# Residue replacements in a nanobody designed against a DUF1573 domain-containing protein

Target, a DUF1573 domain-containing protein from Flavobacteriaceae: MKTYISIIIFMLAGLGTITAQNAAKFEFKAEVIDYGDIQKGSDGTQIFTFKNIGDSPLIIENVYSSCGCTVPTWTKSAVAPGKSGEIKVKYDTDIVGPIRRTITIYSNADESPKAIKIKGRVMEPIN

Starting nanobody (VHH): QVQLQESGGGLVQAGGSLRLSCAASGNIFSIRIMGWYRQAPGKEREFVAAIFRTGIAAYADSVKGRFTISRDNAKNTVYLQMNSLKPEDTAVYYCASNPNEYWGQGTQVTVSS

Folding the sequences together gives this model.
Amino acid sequence: MKTYISIIIFMLAGLGTITAQNAAKFEFKAEVIDYGDIQKGSDGTQIFTFKNIGDSPLIIENVYSSCGCTVPTWTKSAVAPGKSGEIKVKYDTDIVGPIRRTITIYSNADESPKAIKIKGRVMEPIN
Amino acid sequence: QVQLQESGGGLVQAGGSLRLSCAASGNIFSIRIMGWYRQAPGKEREFVAAIFRTGIAAYADSVKGRFTISRDNAKNTVYLQMNSLKPEDTAVYYCASNPNEYWGQGTQVTVSS
């Protein structure tokens, strides 16, 4: 049985324009974080902060990192337009030498996948 | 390019349940995420829930634990199971897709006390 529900059709009057709303869009405070020179075994945690500068809620699907880097947490809720979120990464600072890793973000944003990076150097232990 | 068709709205008593459906057609391979928004009279449209093709889902805080979004990829259809409905859930519910932000026509959900 069909129920006649009066739906305001004014949303439909602009059918040629209803598709114009922009996607979610990342604006990272920094897309590359440099550890500089750090000691072996130091805290390898860095936080990437971003703002959603799009017109739709920004939702992160998954975050992947290259070998030696983990992504323990990221904002799981929808990030409303104008609001901010975080991606926490952790480098294994027992790996001595150059830090050069890419974190890949899959989302509903206009740029997906999105790459952000860490760099730096884990120093040799001092004798 | 993408058409979205909602169904399943109606009148329900507080504490009751409804299941909304949104079927997508057209250039469906451009859709990465589908979801639901709602707009009550005199209020701004607000996010309700969304789901990726992979099944990863996100919810507004106001509906967590009461609403469940799911999808059938073979039918290009998403569902919103709405349980424990409250008068505050009364709104027009819109299906939406991303990145081109296609919108359905909306379906009325009315929750009476």

The site combines target loop residues, including P57, I59, A78 and N108, with the strand residues E61 and S107. In the binder's CDR2, F52 lies against target I59, E61, S107 and N108, while binder T54 and I56 meet E61 and binder A58 meets I59. The framework contributes Y37, on target P57, and F47, across target P57, I59 and A78. In CDR1, R32 hydrogen-bonds to the backbone of target A109 and I33 touches target N108.

All structures and outcomes here are computed, and none has been tested experimentally. Each mutant is compared with the reference, meaning the best design so far, which is initially the starting nanobody. Replacements always name binder residues.

## 1. N98L, N100Y, Y102Q

Among these CDR3 residues, N100 grazes target Q21, while N98 and Y102 make no lasting contact. The mutant ranks far worse and is set aside. It cannot be placed reliably on the target, and the three effects cannot be separated.

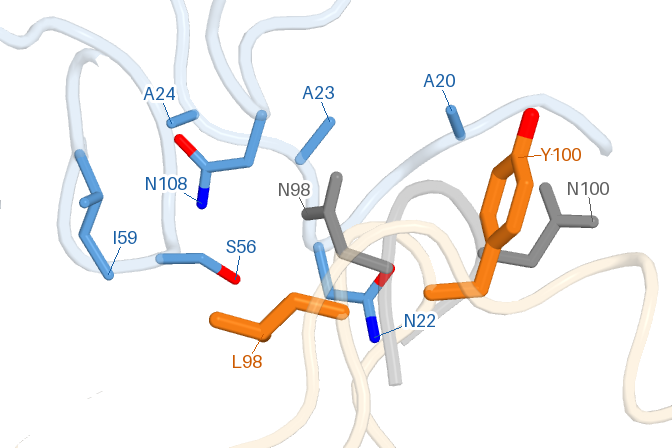
N100Y and N98L near target A23, S56 and N108, with old side chains in gray, new ones in orange and target residues in blue. Throughout, dashed lines are the polar contacts of just the one model drawn; a bond that most other predictions lack is treated as absent in the text.

## 2. E101N

E101 in CDR3, which only brushes target Q21, becomes a neutral amide. The mutant is a poorer predicted binder, so E101 stays. No dependable complex emerges, a result that so faint an original contact does not explain.

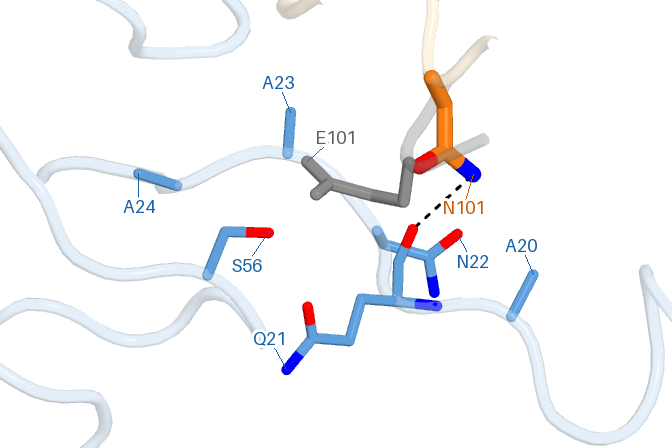
E101N beside target Q21, N22 and A23.

## 3. F52L, T54K, E101D

F52 rests on target I59, E61, S107 and N108, T54 hydrogen-bonds to target E61, and E101 skims target Q21. Together the replacements are predicted to be severely damaging, and the reference stands. The binding geometry becomes uncertain. Loss of the broad aromatic contact or of the threonine hydrogen bond could each contribute.

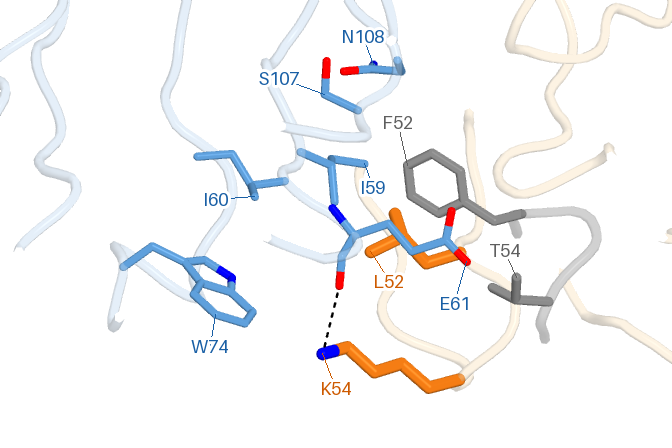
F52L and T54K with target I59, E61, S107 and N108.

## 4. A58S, P99N, Y102F

A58 sits against target I59, P99 lightly touches target Q21 and A23, and Y102 has no regular partner. This mutant is a better predicted binder and becomes the reference.

S58 keeps the I59 contact and hydrogen-bonds to the backbone of target K76 and A78. N99 lies against target A23 and N108, hydrogen-bonding to both the backbone and side chain of N108. F102 remains unengaged. An amide can donate and accept hydrogen bonds where a proline ring cannot, so the new polar contacts plausibly help, although no replacement is tested alone.

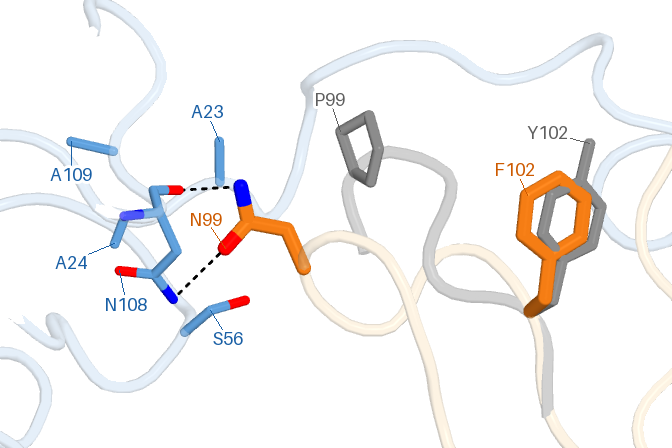
P99N and Y102F near target A23, S56 and N108, with the old binder superimposed on the new pose.

## 5. F52Y

Tyrosine adds a hydroxyl to the ring that contacts target I59, E61, S107 and N108. The mutant is far inferior by the score, and F52 is retained. No reliable pose is found. The ring's surroundings may lack room for a hydroxyl, or a partner to satisfy it.

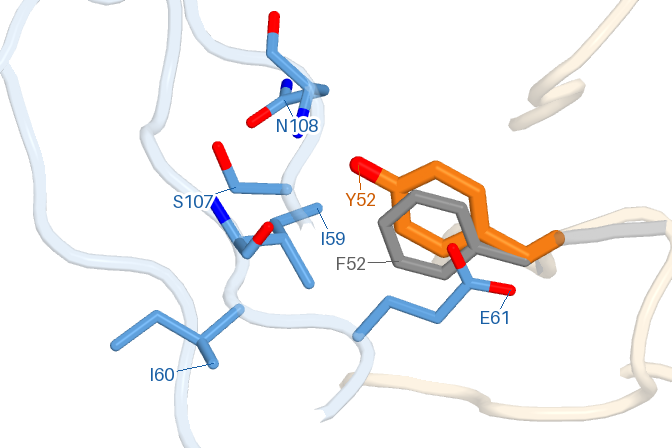
F52Y overlaid on the reference pose, among target I59, E61, S107 and N108.

## 6. F52L

Leucine puts a smaller, branched hydrocarbon in place of the same ring, between target I59, E61, S107 and N108. It ranks far worse and is not kept. The nanobody has no well-defined placement, which suggests that hydrophobicity is insufficient and that the size and flatness of phenylalanine matter. This replacement alone could account for mutant 3.

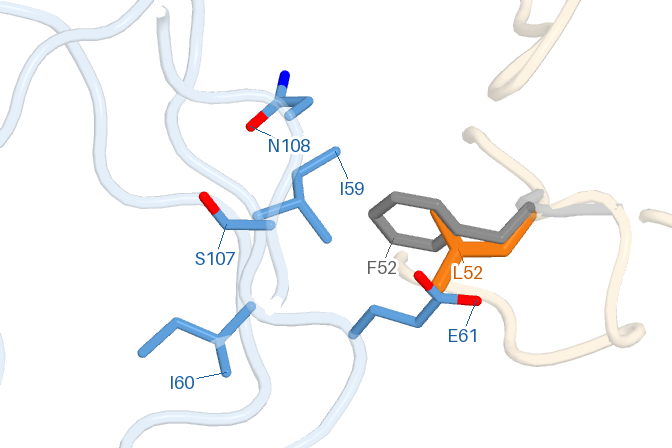
F52L overlaid on the reference pose, beside target I59, E61, S107 and N108.

## 7. I33L, S58A, N100R

I33 contacts target N108, S58 touches target I59 and bonds to the K76 and A78 backbone, and N100 now grazes target S56 and P57. The combination is superior by the score and is carried forward as the reference.

R100 lies along target D55, hydrogen-bonding to its backbone and to target S56. L33 maintains the N108 contact, and the restored A58 keeps I59 while giving up the serine's hydrogen bonds. Those bonds therefore seem dispensable here. Arginine's reach and its positive charge beside an aspartate offer a likely reason for the gain, but the other replacements may share in it.

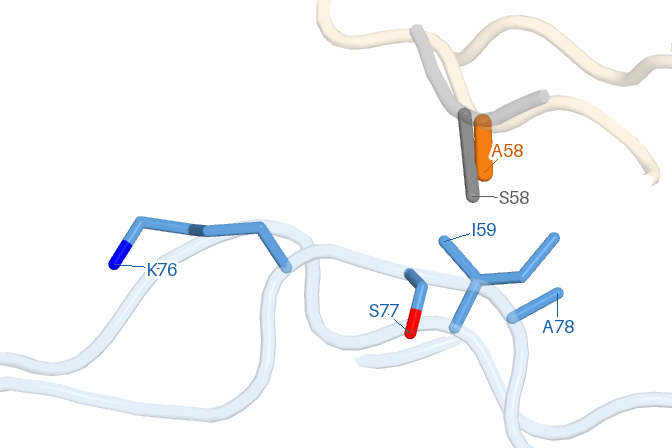
S58A next to target I59, K76, S77 and A78.

## 8. F29E

F29 in CDR1, which has no persistent contact with the target, becomes glutamate. The replacement is predicted to be advantageous and joins the reference. E29 makes no persistent contact either, so the interface contacts leave this gain unexplained.

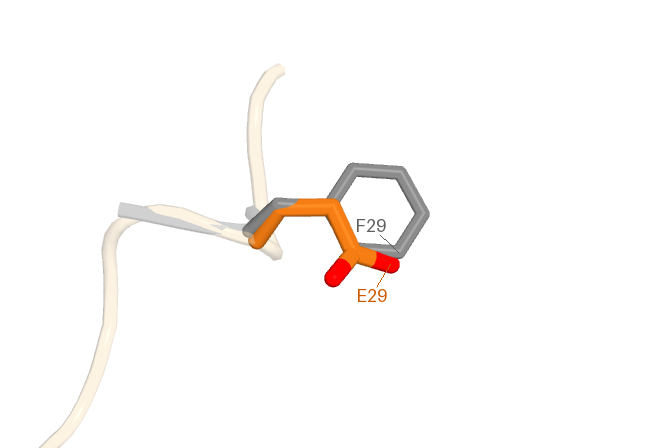
F29E, with no target residue near enough to be drawn.

## 9. L33Y, T54V, A58P

In the reference, L33 touches target I59 and N108, T54 hydrogen-bonds to target E61, and A58 fits against target I59 and A78. The mutant is a much poorer predicted binder and is discarded. Its pose is unresolved. Any of the changes might be responsible, since tyrosine adds bulk, valine removes a bonding hydroxyl and proline constrains the backbone.

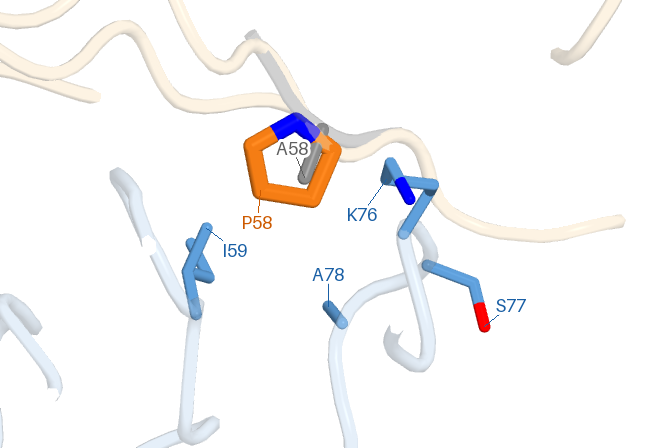
A58P overlaid on the reference pose, near target I59, K76 and A78.

## 10. R32S, T54R, R100F

All three original residues form hydrogen bonds: R32 now to the backbone of target S107, T54 to target E61, and R100 to target S56 and the D55 backbone. The mutant ranks far worse, leaving the reference unchanged.

The nanobody shifts on the target. S32 disengages, R54 only skims target E61 and Y64, and F100 rests on target S56 and P57. Binder N99 also loses its contact with target A23. The new nonpolar contact apparently cannot offset the lost hydrogen bonds, and placing a positive charge near E61 yields no salt bridge.

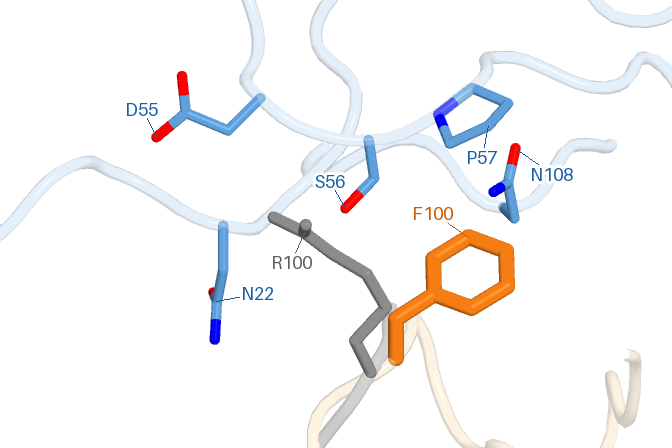
R100F with target D55, S56 and P57.

## 11. A50S, F52L, I56L

Within CDR2, A50 brushes target I59, F52 spans target I59, E61, S107 and N108, and I56 leans on target E61. This set is predicted to be highly damaging and is dropped. No convincing complex is obtained. F52L has a similar effect alone, so little can be concluded about A50S or I56L.

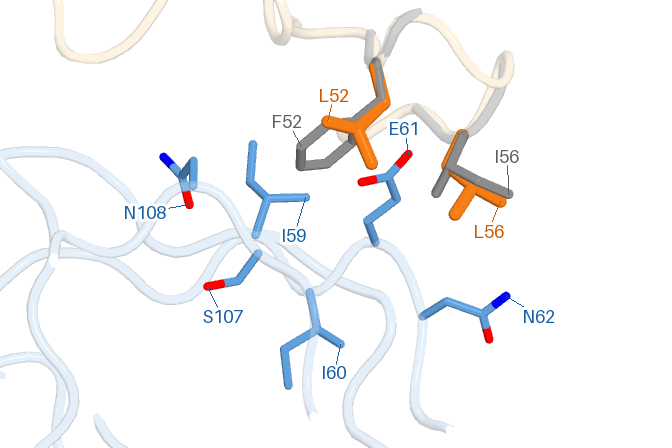
F52L and I56L overlaid on the reference pose, with target I59, E61, N62 and N108.

## 12. A58D

Aspartate replaces the alanine whose methyl group meets target I59 and A78. By the score the mutant is greatly inferior, and A58 remains. Its position on the target is uncertain. Alanine and serine both fit here, so a larger, charged group is probably hard to accommodate against these nonpolar side chains and the nearby backbone carbonyls.

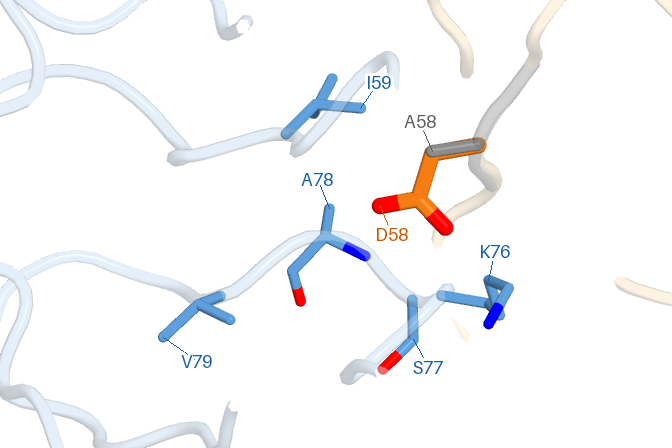
A58D overlaid on the reference pose, beside target I59, K76 and A78.

## 13. I56N

Binder I56, lying against target E61, becomes a polar residue of similar size. The mutant ranks worse and is not adopted. N56 still touches E61 and adds a hydrogen bond to its backbone, while binder N99 gains a backbone hydrogen bond with target S56. Extra hydrogen bonds thus need not improve a design. They may fail to repay the cost of stripping water from the amide and losing isoleucine's nonpolar surface.

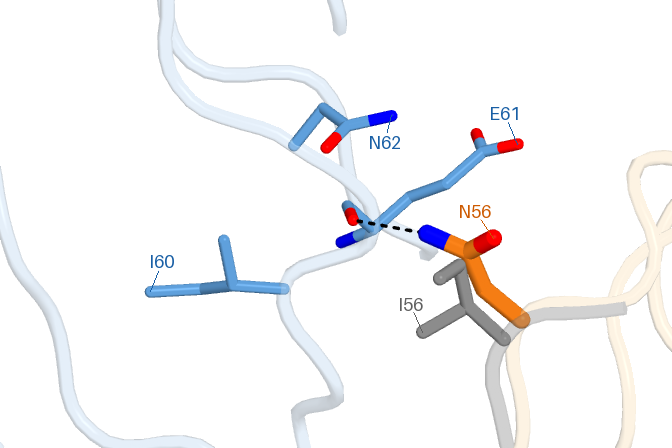
I56N alongside target I60, E61 and N62.

## 14. R100T

Threonine shortens the side chain that hydrogen-bonds to target S56 and the D55 backbone. The result is a poorer predicted binder, so R100 is kept. T100 bonds to target Q21 instead, and binder N99 gains a backbone hydrogen bond with target S56 and closer contact with N108. These additions seem to be worth less than arginine's hold on D55 and S56.

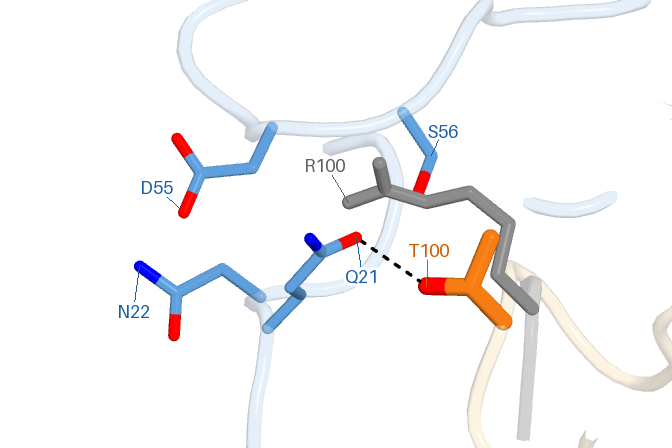
R100T near target Q21, D55 and S56.

## 15. T54I, I56Q, R100Y

T54 and I56 both contact target E61, the former through a hydrogen bond, while R100 bonds to target D55 and S56. The mutant is far inferior by the score and goes no further. It cannot be positioned with confidence. Disturbing both parts of the interface at once is a plausible cause, though the individual contributions are unknown.

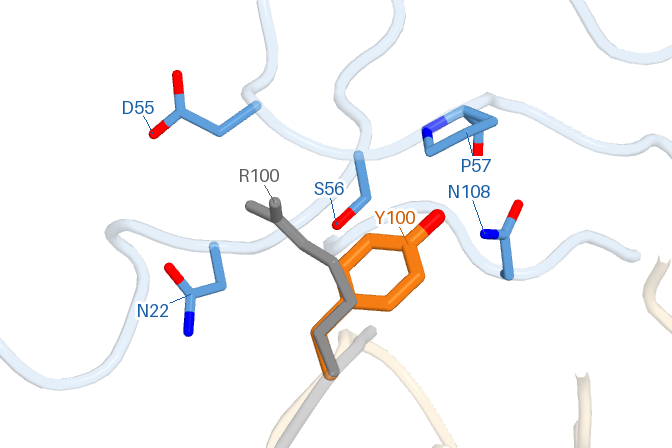
R100Y overlaid on the reference pose, with target D55, S56 and P57.

## 16. F52L

Leucine again replaces the ring against target I59, E61, S107 and N108, now in a reference carrying E29, L33, A58 and R100. The mutant ranks far worse, and F52 stays. As in mutant 6, no trustworthy pose results, suggesting that gains elsewhere have not relaxed the need for phenylalanine.

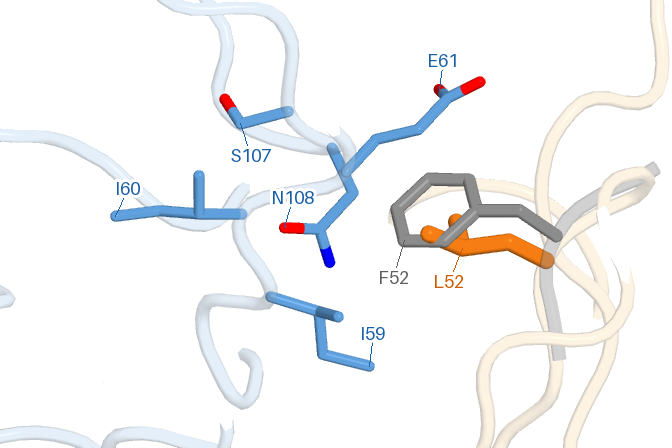
F52L among target I59, E61, S107 and N108.

## 17. R100G

Glycine removes the side chain that reaches target S56 and the D55 backbone. The replacement is predicted to be damaging and is not retained. G100 makes only glancing contact with target T19 and A20. As with threonine, the likely cost is the loss of arginine's hydrogen bonds, perhaps compounded here by a more flexible loop.

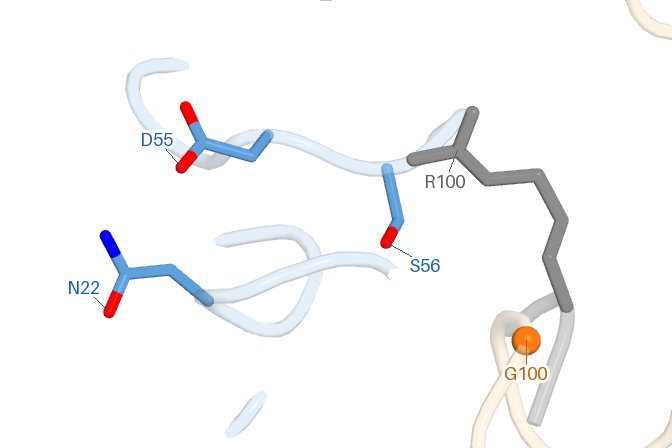
R100G beside target N22, D55 and S56.

## 18. I28V, I56T, N99V

I28 has no stable target contact, and I56 rests on target E61. N99 touches target A23 and S56 and hydrogen-bonds to the backbone and side chain of target N108. The mutant is a much poorer predicted binder, and the reference holds.

V28 remains unengaged and T56 still meets E61. V99 touches N108, but its side chain cannot form hydrogen bonds. That loss is the most visible explanation, although mutant 13 shows that a polar residue at binder position 56 can also carry a cost.

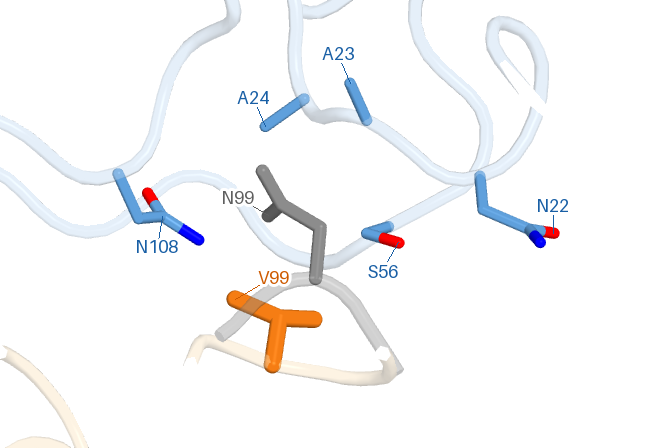
N99V with target A23, S56 and N108.

## 19. R32Y, T54K, A58D

R32 bonds to the backbone of target S107, T54 bonds to target E61, and A58 contacts target I59 and A78. The mutant ranks far worse and is set aside, with no reliable placement on the target. A58D alone is enough for such a result in mutant 12, so the effects of R32Y and T54K remain open.

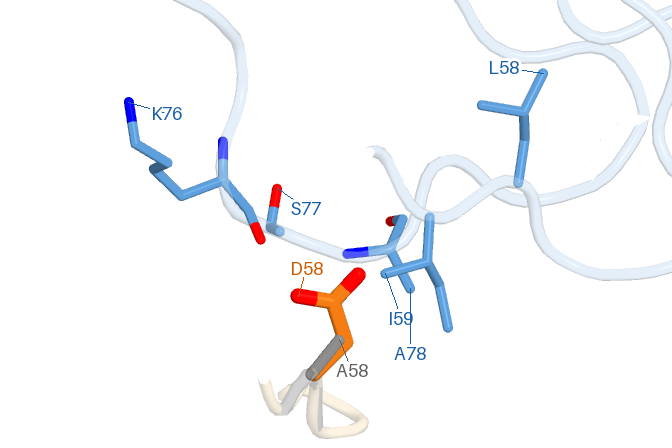
A58D overlaid on the reference pose, near target L58, I59, K76 and A78.

## The best design and what the target favors

The best design is mutant 8: QVQLQESGGGLVQAGGSLRLSCAASGNIESIRLMGWYRQAPGKEREFVAAIFRTGIAAYADSVKGRFTISRDNAKNTVYLQMNSLKPEDTAVYYCASNNREFWGQGTQVTVSS

It differs from the start by F29E, I33L, P99N, N100R and Y102F. It ranks far better than the starting nanobody, although its predicted interface is only moderately confident.

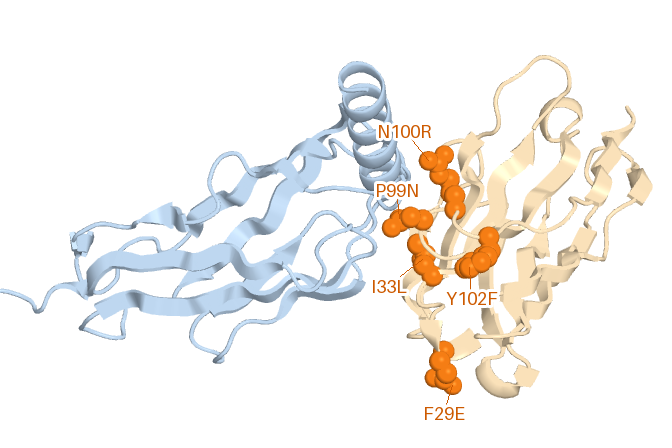
The whole final complex, with the target in pale blue, the binder in pale orange and the side chains that differ from the start as orange spheres.

The predictions favor a closely fitted CDR2 built around phenylalanine at binder position 52, against target I59, E61, S107 and N108. Position 58 suits a small, uncharged residue such as alanine or serine beside target I59 and A78, a patch that framework F47 also covers. At position 56, nonpolar isoleucine is preferred to asparagine against target E61. Binder T54 supplies a hydrogen bond to that glutamate, and every mutant lacking it ranks far worse, though it is never replaced alone.

Around this core, the predictions favor hydrogen bonds from CDR3 to the target's loops. Arginine at position 100 reaches target D55 and S56 and is superior to threonine or glycine. Asparagine at position 99 pairs with target N108, with support only from combined replacements. In CDR1, R32 bonds to the target S107 backbone and L33 covers target I59 and N108, likewise without individual tests, while E29 is favored for reasons the contacts do not reveal.

The clearest replacements to avoid, according to the predictions, are leucine or tyrosine at binder position 52 and aspartate at 58. Shortening R100 to threonine or glycine, or putting asparagine at 56 or 101, carries a smaller but still plain cost.